# Mutating a minibinder against a DUF2169 protein

The target is a DUF2169 domain-containing protein from Myxococcota.

Target sequence: MHQAALDNKTDFAVHQQVLLDTEGEKLVAIVKATFEVDGSEVDIAPAERTRGIRFADFPWEKDAPESLAYPADVCLRKPGTDVIFVARACAPGGRAVPSFDVRVEVGPLRKSLVVFGQRLWLADGAGLSTPQPIQEIDMRYDHAWGGRDDEDPAEPLEEPRNPVGKGVTRAPEGLTHQPAPHIEDPSFPILSVRTAPPPAGIGVVGRSWEPRRRYAGTYDAAWQEFRAPLLPDDFDDRFNLCASPGLIATPPLVGGEPVRLLNLTPGGGALTFALPRVHLEIEFRVKGREPAIFTPYLDTVLFDLYMPTPEKPLAVEMVWRASVKAPRRLKDARVLVRERMNP

Starting binder: KFSSLVAKLSGELQLLYQEAQENKDKDKEEILESIIDLAVKIFKKMKKPADSSLDKFPLHEFFQVAMSVVKQFGDDDDAKRLKKEYKKLLKKR

Modelled complex:
């Protein structure tokens, strides 16, 4: 077993891997650029802070693997641009307040959320206490509406769009004085446990959560007998999109889009810059085939705004990919990656 | 339960793969042995998956990662063995 040869003429991270598709094995090439943000300035990260390809989803906490902070980068195709935030909401002016807004704007994408300080369910979930002042909170789905109740294993209950959140229960009387969600969509304010709004977030959606689960395809006895280990015929590439609702761009982003982020950096306030423009070419040379040349679209933008330091500044990850039918032997293939001159 | 077990073990495999990519040449054979052993452990310890996509989907994702690693670091016999064990688990138990 040998890897395909790699000719990387960029300063970006490149990974290649064989993955199973619906019709056969594919050789995928994945390219990640790392940029650092300083006020309105965005520059390529230095070599020592260039981020690699993630092969696994990474949780916020090891002991709670369903609550994801960072997504894996490895997949065959994404039909759009995932826009993902790993961030802490920070009250404006750096002072604790009962609630404050969070907003993200990336090109045509806009999403607004409200963050509340600690609230407790009252009157068996019929109401909420007054929010306590809050200064900062991690933007994770544990703090939004959702959750599960599996006390009765014969009749489990969950919010399929966010099984790690708060509020779902068969026994509302047990909610009295328990923590309520911190994060809301202002179009669907939580008034009681019966409100049950769409879960609110800006981060990674789990692989077994809706909407991703519906796109994974049908893994039944027929697939097992006649298709495995290939993907099922009804696998949909939308499964690979993992951004929160409203944060997937179709058509894909192209670079240069204005970015405006509100209350997602230390001390709160607005952060404004433009996405970098990058023009990539990915070429596959396989013995016995014509060279396949791709100018891939940007399929992932991840804003890592989480607890920045001088050694870990605010960062933007940008990801592109292309794939071809896998060669019989990986040694018969070469992958070439280069940055094209501006069009 | 089944999907949670698979997700946990898949995460361990993917972390080993991440470490192999970052460790360069030094411990490739050790990392490969660990990846193959973890994959075999997962297939042997798994109870029969339910005949539903809820169980079989995460198992298939794990298989794809494991096979990709074996194809990059192992040999053809390792790849054949892993595929054989996966198909045994899927069929009948």
């Amino acid at each position: 077993m040998h890897q395909a040869a790699l000719d990387n003429k960029t300063d970006f991270a490149v990974h290649q891997q064989v993955l199973l598709d619906t019709e056969g094995e594919k050789l995928v090439a994945i390219v990640k650029a790392t940029f650092e943000v300083d006020g309105s300035e965005v520059d390529i990260a230095p070599a020592e802070r260039t981020r690699g390809i993630r092969f696994a989803d990474f949780p916020w906490e090891k002991d709670a693997p369903e609550s994801l902070a960072y997504p894996a980068d490895v997949c065959l195709r994404k039909p759009g641009t995932d826009v993902i935030f790993v961030a802490r909401a920070c009250a404006p002016g750096g002072r604790a307040v009962p609630s404050f807004d969070v907003r993200v704007e990336v090109g045509p994408l806009r999403k607004s959320l409200v963050v509340f300080g600690q609230r407790l369910w009252l009157a068996d979930g019929a109401g909420l206490s007054t929010p306590q002042p809050i200064q900062e909170i991690d933007m994770r789905y544990d703090h939004a509406w959702g959750g599960r109740d599996d006390e009765d294993p014969a009749e489990p209950l969950e919010e399929p769009r966010n099984p790690v959140g708060k509020g779902v229960t068969r026994a509302p009387e047990g909610l009295t004085h328990q923590p309520a969600p911190h994060i809301e969509d202002p179009s669907f304010p939580i008034l009681s446990v019966r409100t049950a709004p769409p879960p609110a977030g800006i981060g990674v959606v789990g692989r077994s959560w809706e909407p991703r689960r519906r796109y994974a395809g049908t893994y039944d006895a027929a697939w097992q007998e006649f298709r495995a280990p290939l993907l099922p015929d009804d696998f949909d590439d939308r499964f690979n999109l993992c951004a929160s609702p409203g944060l997937i761009a179709t058509p894909p982003l192209v670079g240069g889009e204005p970015v405006r982020l509100l209350n997602l950096t230390p001390g709160g306030g607005a952060l404004t810059f433009a996405l970098p423009r990058v023009h990539l070419e990915i070429e596959f040379r396989v013995k016995g085939r014509e060279p396949a040349i791709f100018t891939p679209y940007l399929d992932t933008v991840l804003f890592d705004l989480y607890m920045p330091t001088p050694e870990k500044p605010l960062a933007v990850e940008m990801v592109w990919r292309a794939s071809v039918k896998a060669p019989r032997r990986l040694k018969d293939a070469r992958v070439l990656v280069r940055e094209r001159m501006n069009p | 339960k089944f999907s949670s077990l698979v997700a946990k073990l898949s995460g361990e495999l993917q972390l080993l793969y991440q470490e192999a990519q970052e460790n360069k040449d030094k411990d490739k054979e050790e990392i490969l042995e660990s990846i193959i052993d973890l994959a075999v452990k997962i297939f042997k310890k798994m109870k029969k998956p339910a005949d539903s996509s809820l169980d079989k989907f995460p198992l298939h994702e794990f298989f794809q990662v494991a096979m990709s690693v074996v194809k990059q670091f192992g040999d053809d016999d390792d790849a054949k063995r892993l595929k054989k064990e996966y198909k045994k688990l899927l069929k009948k138990r």

All structures and binding changes described here are computational predictions, not experimental observations.

## Mutant 1

Is the binder with phenylalanine in place of Tyr17 better than the starting design, our first reference?

No, they are predicted to be on par, so Tyr17 stays. Either ring at this helix 1 position rests against the target's Phe55, which suggests the hydroxyl adds little at this stage.

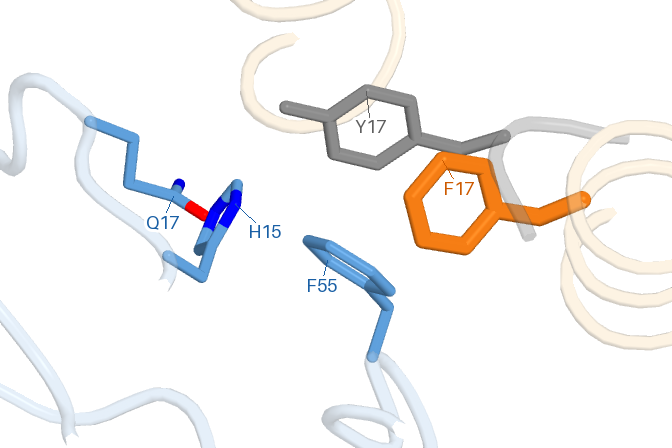
Phenylalanine (orange) in place of Tyr17 (gray), with the target's His15, Gln17 and Phe55 in blue. These views use one predicted model apiece and draw its polar contacts as dashes; a bond that most other predictions lack is treated as absent in the text.

## Mutant 2

Do arginine in place of His60, glutamate in place of Tyr86 and arginine in place of Leu90 make a better binder?

No, a far worse one is predicted, and the reference stands. In the reference, His60 on helix 3 and Tyr86 and Leu90 on helix 4 together cover the target's Tyr219, Trp223, Gln224 and Pro229. The mutant cannot be placed reliably. Three charged side chains probably suit this largely nonpolar patch badly, though none can be blamed individually.

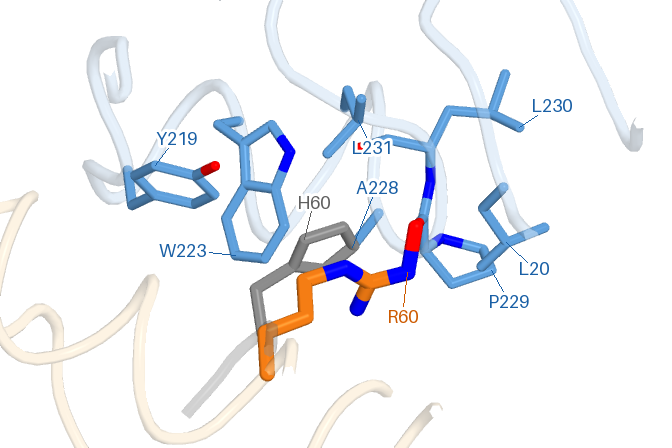
Arginine in place of His60, with target residues including Tyr219, Trp223 and Pro229.

## Mutant 3

How do serine in place of Asp51 and leucine in place of Phe63 rate: helpful, harmful or neutral?

Harmful, by prediction, so neither is kept. The binder's loop residue Asp51 only grazes the target's Asp220 and Ala221, while Phe63 on helix 3 lies against the target's Leu20 and Pro229. Leucine may fill that space less well, but the mutant's pose is uncertain and the mutations are not tested separately.

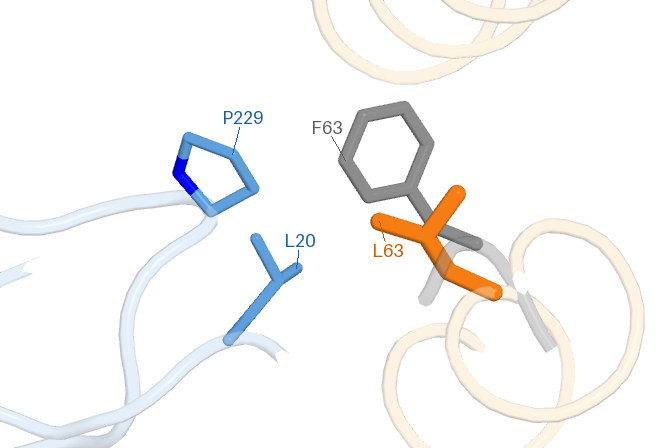
Leucine in place of Phe63, with the target's Leu20 and Pro229.

## Mutant 4

Might the mutant with asparagine in place of His60 bind more poorly?

No, it is expected to bind better, and it becomes the reference. Asparagine keeps histidine's hydrogen bond to the backbone of the target's Pro229 and still touches Tyr219 and Trp223. Elsewhere, the binder's Gln72 and Phe73 gain contacts with the target's His2 and Met1. A compact, neutral side chain may supply the same bond while fitting more easily.

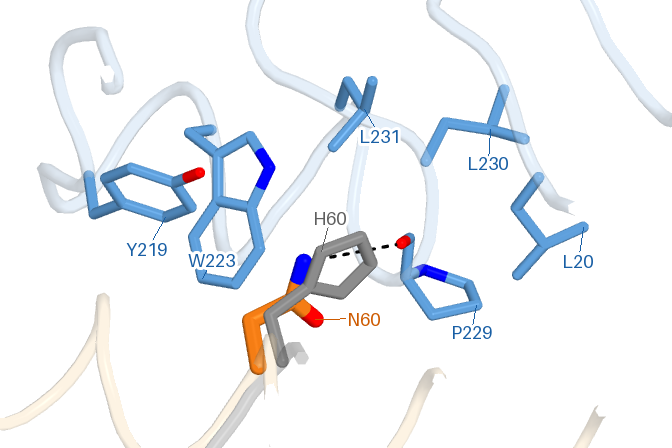
Asparagine in place of His60, with target residues including Tyr219, Trp223 and Pro229.

## Mutant 5

Could you tell me whether methionine in place of Phe57 improves affinity?

No, predicted affinity is steady, and Phe57 stays. Both side chains reach from helix 3 to the target's Ala216, Tyr219 and Phe239, so this site seems to need hydrophobic bulk more than an aromatic ring.

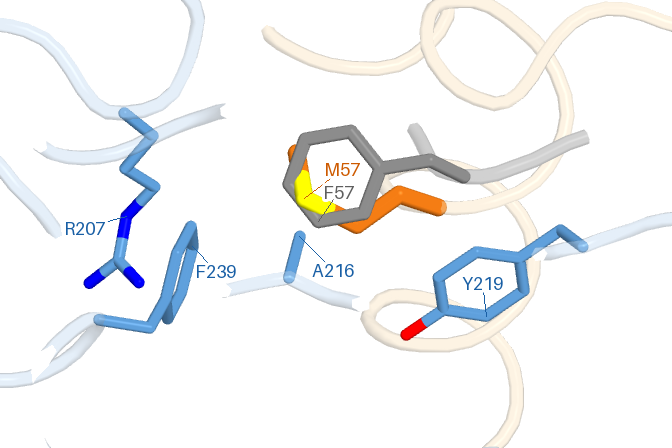
Methionine in place of Phe57, with the target's Arg207, Ala216, Tyr219 and Phe239.

## Mutant 6

Is the version with arginine in place of Lys71 and asparagine in place of Phe73 better than the reference?

Yes, it is predicted to be the better binder, and both helix 3 mutations carry forward. Arginine preserves lysine's salt bridge to the target's Glu25 and adds packing against Glu25 and Val18. Asn73 gives up phenylalanine's contact with the target's Met1 and finds no lasting partner. Arginine's broader contact could explain the gain, but its share is not isolated.

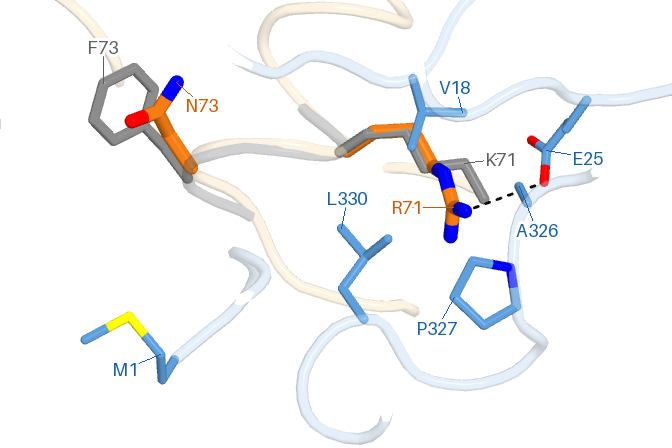
Arginine in place of Lys71 and asparagine in place of Phe73, with target residues including Met1, Val18 and Glu25.

## Mutant 7

Do alanine in place of Gln72 and leucine in place of Asp75 make this a better binder?

No, a worse one in the prediction, so both are dropped. Gln72 on helix 3 hydrogen-bonds to the backbone of the target's Gln16, whereas alanine merely brushes Gln3 and Gln17. In the following loop, Leu75 reaches the target's Met1, where aspartate had no stable contact. The binder's Gln18 and Asn60 also lose bonds to the target's backbone, and these losses may together outweigh the new contacts.

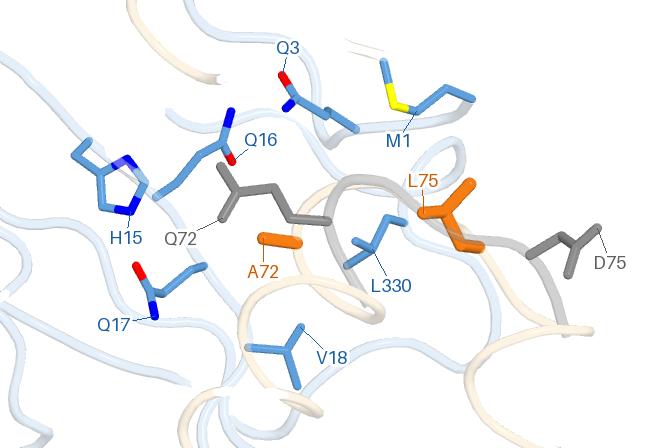
Alanine in place of Gln72 and leucine in place of Asp75, with target residues including Met1, Gln3 and Gln16.

## Mutant 8

Does glutamate in place of Lys56 help, hurt or make no difference?

It is predicted to hurt, and Lys56 stays. This helix 3 lysine lies along the target's Tyr219 and Trp223 and hydrogen-bonds to Gln224. Glutamate still touches Trp223 and makes a backbone bond to Tyr219, but the Gln224 bond goes. The binder shifts, losing contacts with the target's Phe55. A shorter, negative side chain probably cannot both cover the rings and reach their polar neighbor.

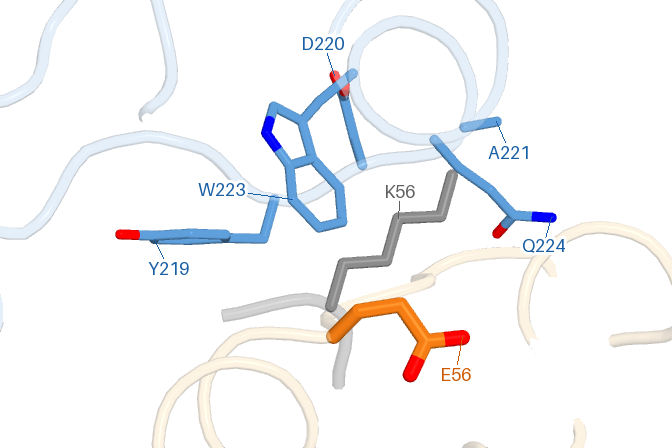
Glutamate in place of Lys56, with target residues including Tyr219, Trp223 and Gln224.

## Mutant 9

Might alanine in place of Lys1 be expected to weaken binding?

No, predicted binding is similar, and the reference is unchanged. Neither residue holds a contact with the target from this terminal loop, which likely explains the indifference.

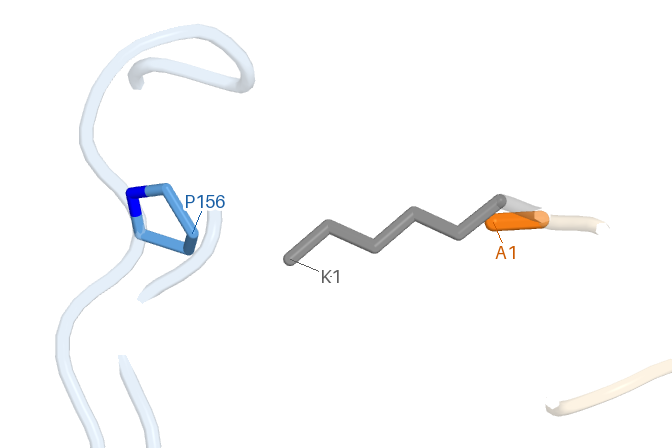
Alanine in place of Lys1, with the target's Pro156.

## Mutant 10

Would lysine in place of Ala7 improve affinity for the target?

Yes, computed affinity improves, and this mutant becomes the reference. Alanine on helix 1 has no consistent partner, while the longer lysine hydrogen-bonds to the target's Ser208. The binder's Tyr17 also gains a hydrogen bond to the target's Gln17. The added reach plausibly extends the interface.

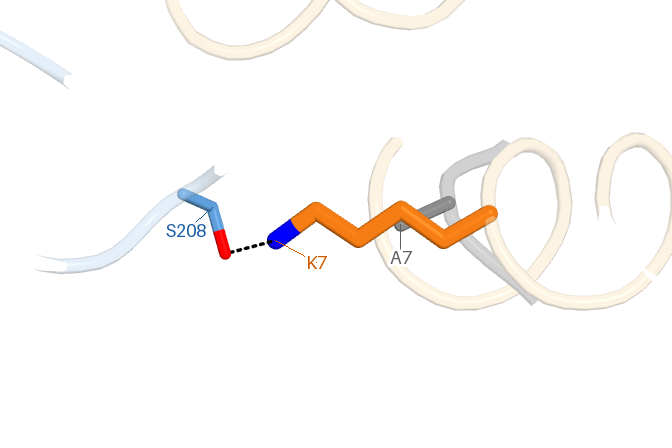
Lysine in place of Ala7, with the target's Ser208.

## Mutant 11

Is the binder better with valine in place of Ser10, glutamate in place of Gln14 and glycine in place of Gln72?

Yes, it is predicted to be far better, and all three are kept. On helix 1, Glu14 retains glutamine's contact with the target's Ala56 and adds a salt bridge to Arg207. Val10 skims that arginine, where serine made no regular contact. Gly72 gives up close packing with the target's Gln3, but its neighbors Arg71 and Asn73 gain hydrogen bonds to the target's Arg328 backbone and Gln3, respectively. Charge pairing and a closer fit of helix 3 may both contribute; their effects cannot be separated.

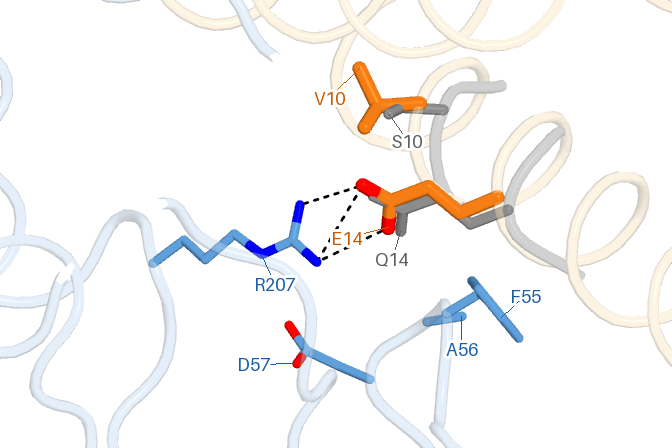
Glutamate in place of Gln14 and valine in place of Ser10, with target residues including Ala56 and Arg207.

## Mutant 12

Do leucine in place of Ser68, aspartate in place of Arg71 and tyrosine in place of Gly72 make a better binder?

No, the model predicts a far worse one, and none is kept. In the reference, Ser68 hydrogen-bonds to the target's Gln17 and Val18 backbone, while Arg71 pairs with the target's Glu25 and bonds to the backbone of Pro327 and Arg328. No trustworthy pose emerges for the mutant, so explanations are tentative: leucine lacks serine's hydroxyl, aspartate could repel Glu25, and tyrosine may crowd the end of helix 3.

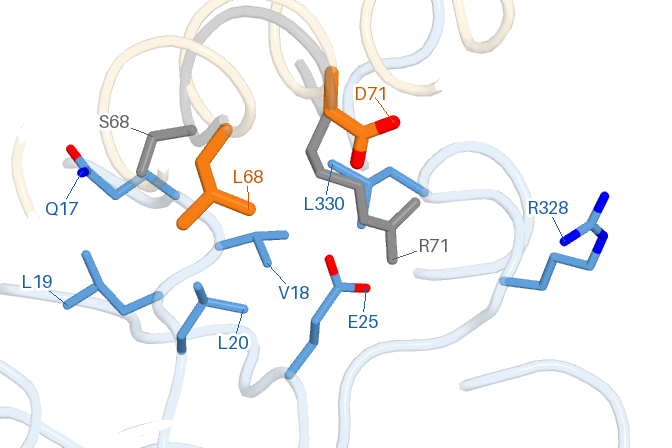
Aspartate in place of Arg71 and leucine in place of Ser68, overlaid on the reference pose, with target residues including Gln17, Val18 and Glu25.

## Mutant 13

How does arginine in place of Gln18 rate: helpful, harmful or neutral?

Very harmful, according to the prediction, so Gln18 stays. This helix 1 glutamine hydrogen-bonds to the backbone of the target's Phe55 and nestles against Phe55 and Phe58. Arginine still touches Phe58 but bonds instead to the backbone of Pro59 and Trp60, with the binder in a different pose. It may be too long for the original geometry.

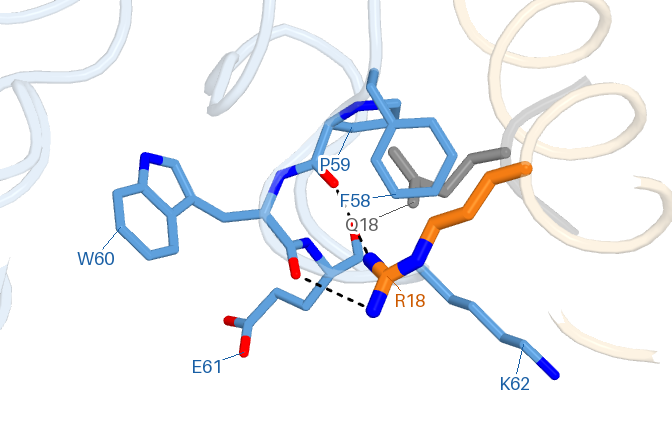
Arginine in place of Gln18, with the reference binder overlaid on the new pose and target residues including Phe58, Pro59 and Trp60.

## Mutant 14

Might binding be poorer with alanine in place of Leu15, methionine in place of Gln18 and methionine in place of Lys56?

Yes, far poorer binding is expected, and the reference stands. On helix 1, Ala15 loses leucine's packing against the target's Ala56 and Phe58, and Met18 loses the bond to the target's Phe55 backbone. Both meet the target's Lys62 in a shifted pose. Met56 still covers the target's Tyr219 and Trp223 but lacks the Gln224 bond, and the binder's Glu14 loses its salt bridge. Lost hydrophobic bulk and lost hydrogen bonds are both plausible causes.

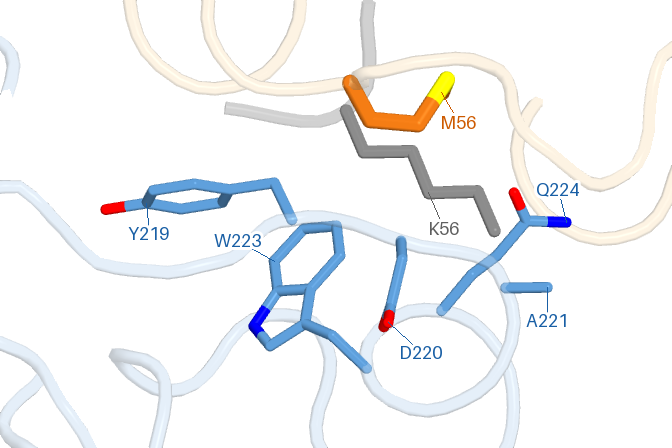
Methionine in place of Lys56, with target residues including Tyr219, Trp223 and Gln224.

## Mutant 15

Can you say whether glutamate in place of Leu54 improves affinity?

No, predicted affinity drops sharply, so Leu54 stays. This helix 3 leucine has no persistent target contact, whereas glutamate forms a salt bridge with the target's Arg213. However, the binder moves: its Glu14 leaves the target's Arg207 and approaches the like-charged Asp57, and its Leu15 leaves the target's Ala56 and Phe58. The new charge may pull the binder out of register, or leucine may support the binder's own fold.

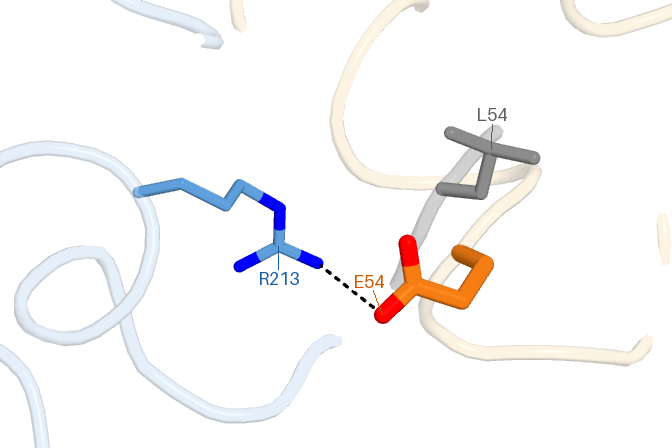
Glutamate in place of Leu54, with the target's Arg213.

## The overall best design

Mutant 11 is the best design, predicted to bind far better than the start. It carries Lys7, Val10, Glu14, Asn60, Arg71, Gly72 and Asn73.

Final sequence: KFSSLVKKLVGELELLYQEAQENKDKDKEEILESIIDLAVKIFKKMKKPADSSLDKFPLNEFFQVAMSVVRGNGDDDDAKRLKKEYKKLLKKR

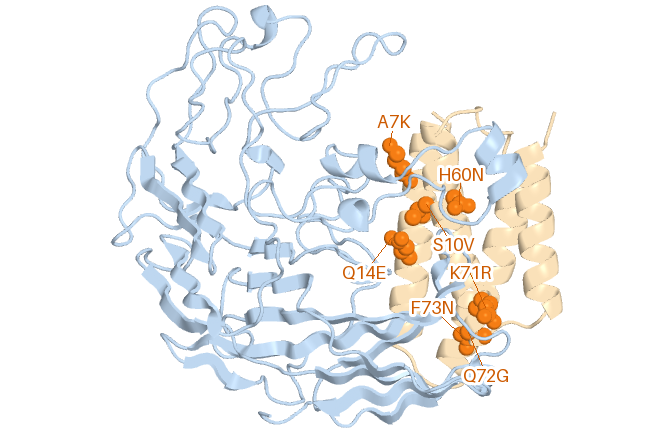
The final complex, with the target pale blue, the binder pale orange and side chains that differ from the start as orange spheres.

## What does this target want from a binder?

On helix 1, the predictions favor hydrophobic Leu15, an aromatic residue at 17 and the amide of Gln18 against the target's Phe55 to Phe58 stretch. They also favor lysine at 7 near the target's Ser208, and probably an acid at 14 facing the target's Arg207.

On helix 3, they favor Lys56, hydrophobic bulk at 57, compact polar Asn60 and probably Phe63 around the target's Tyr219, Trp223 and Pro229, with helix 4's Tyr86 and Leu90 alongside. Further along, the favored combination is small polar Ser68, Arg71 facing the target's Glu25, and Gly72, although these are only varied in groups.

The predictions argue against glutamate at binder positions 54 or 56, arginine at 18, and charging 60, 86 and 90 together. A new salt bridge or hydrogen bond appears to be a poor trade when it displaces the existing interface.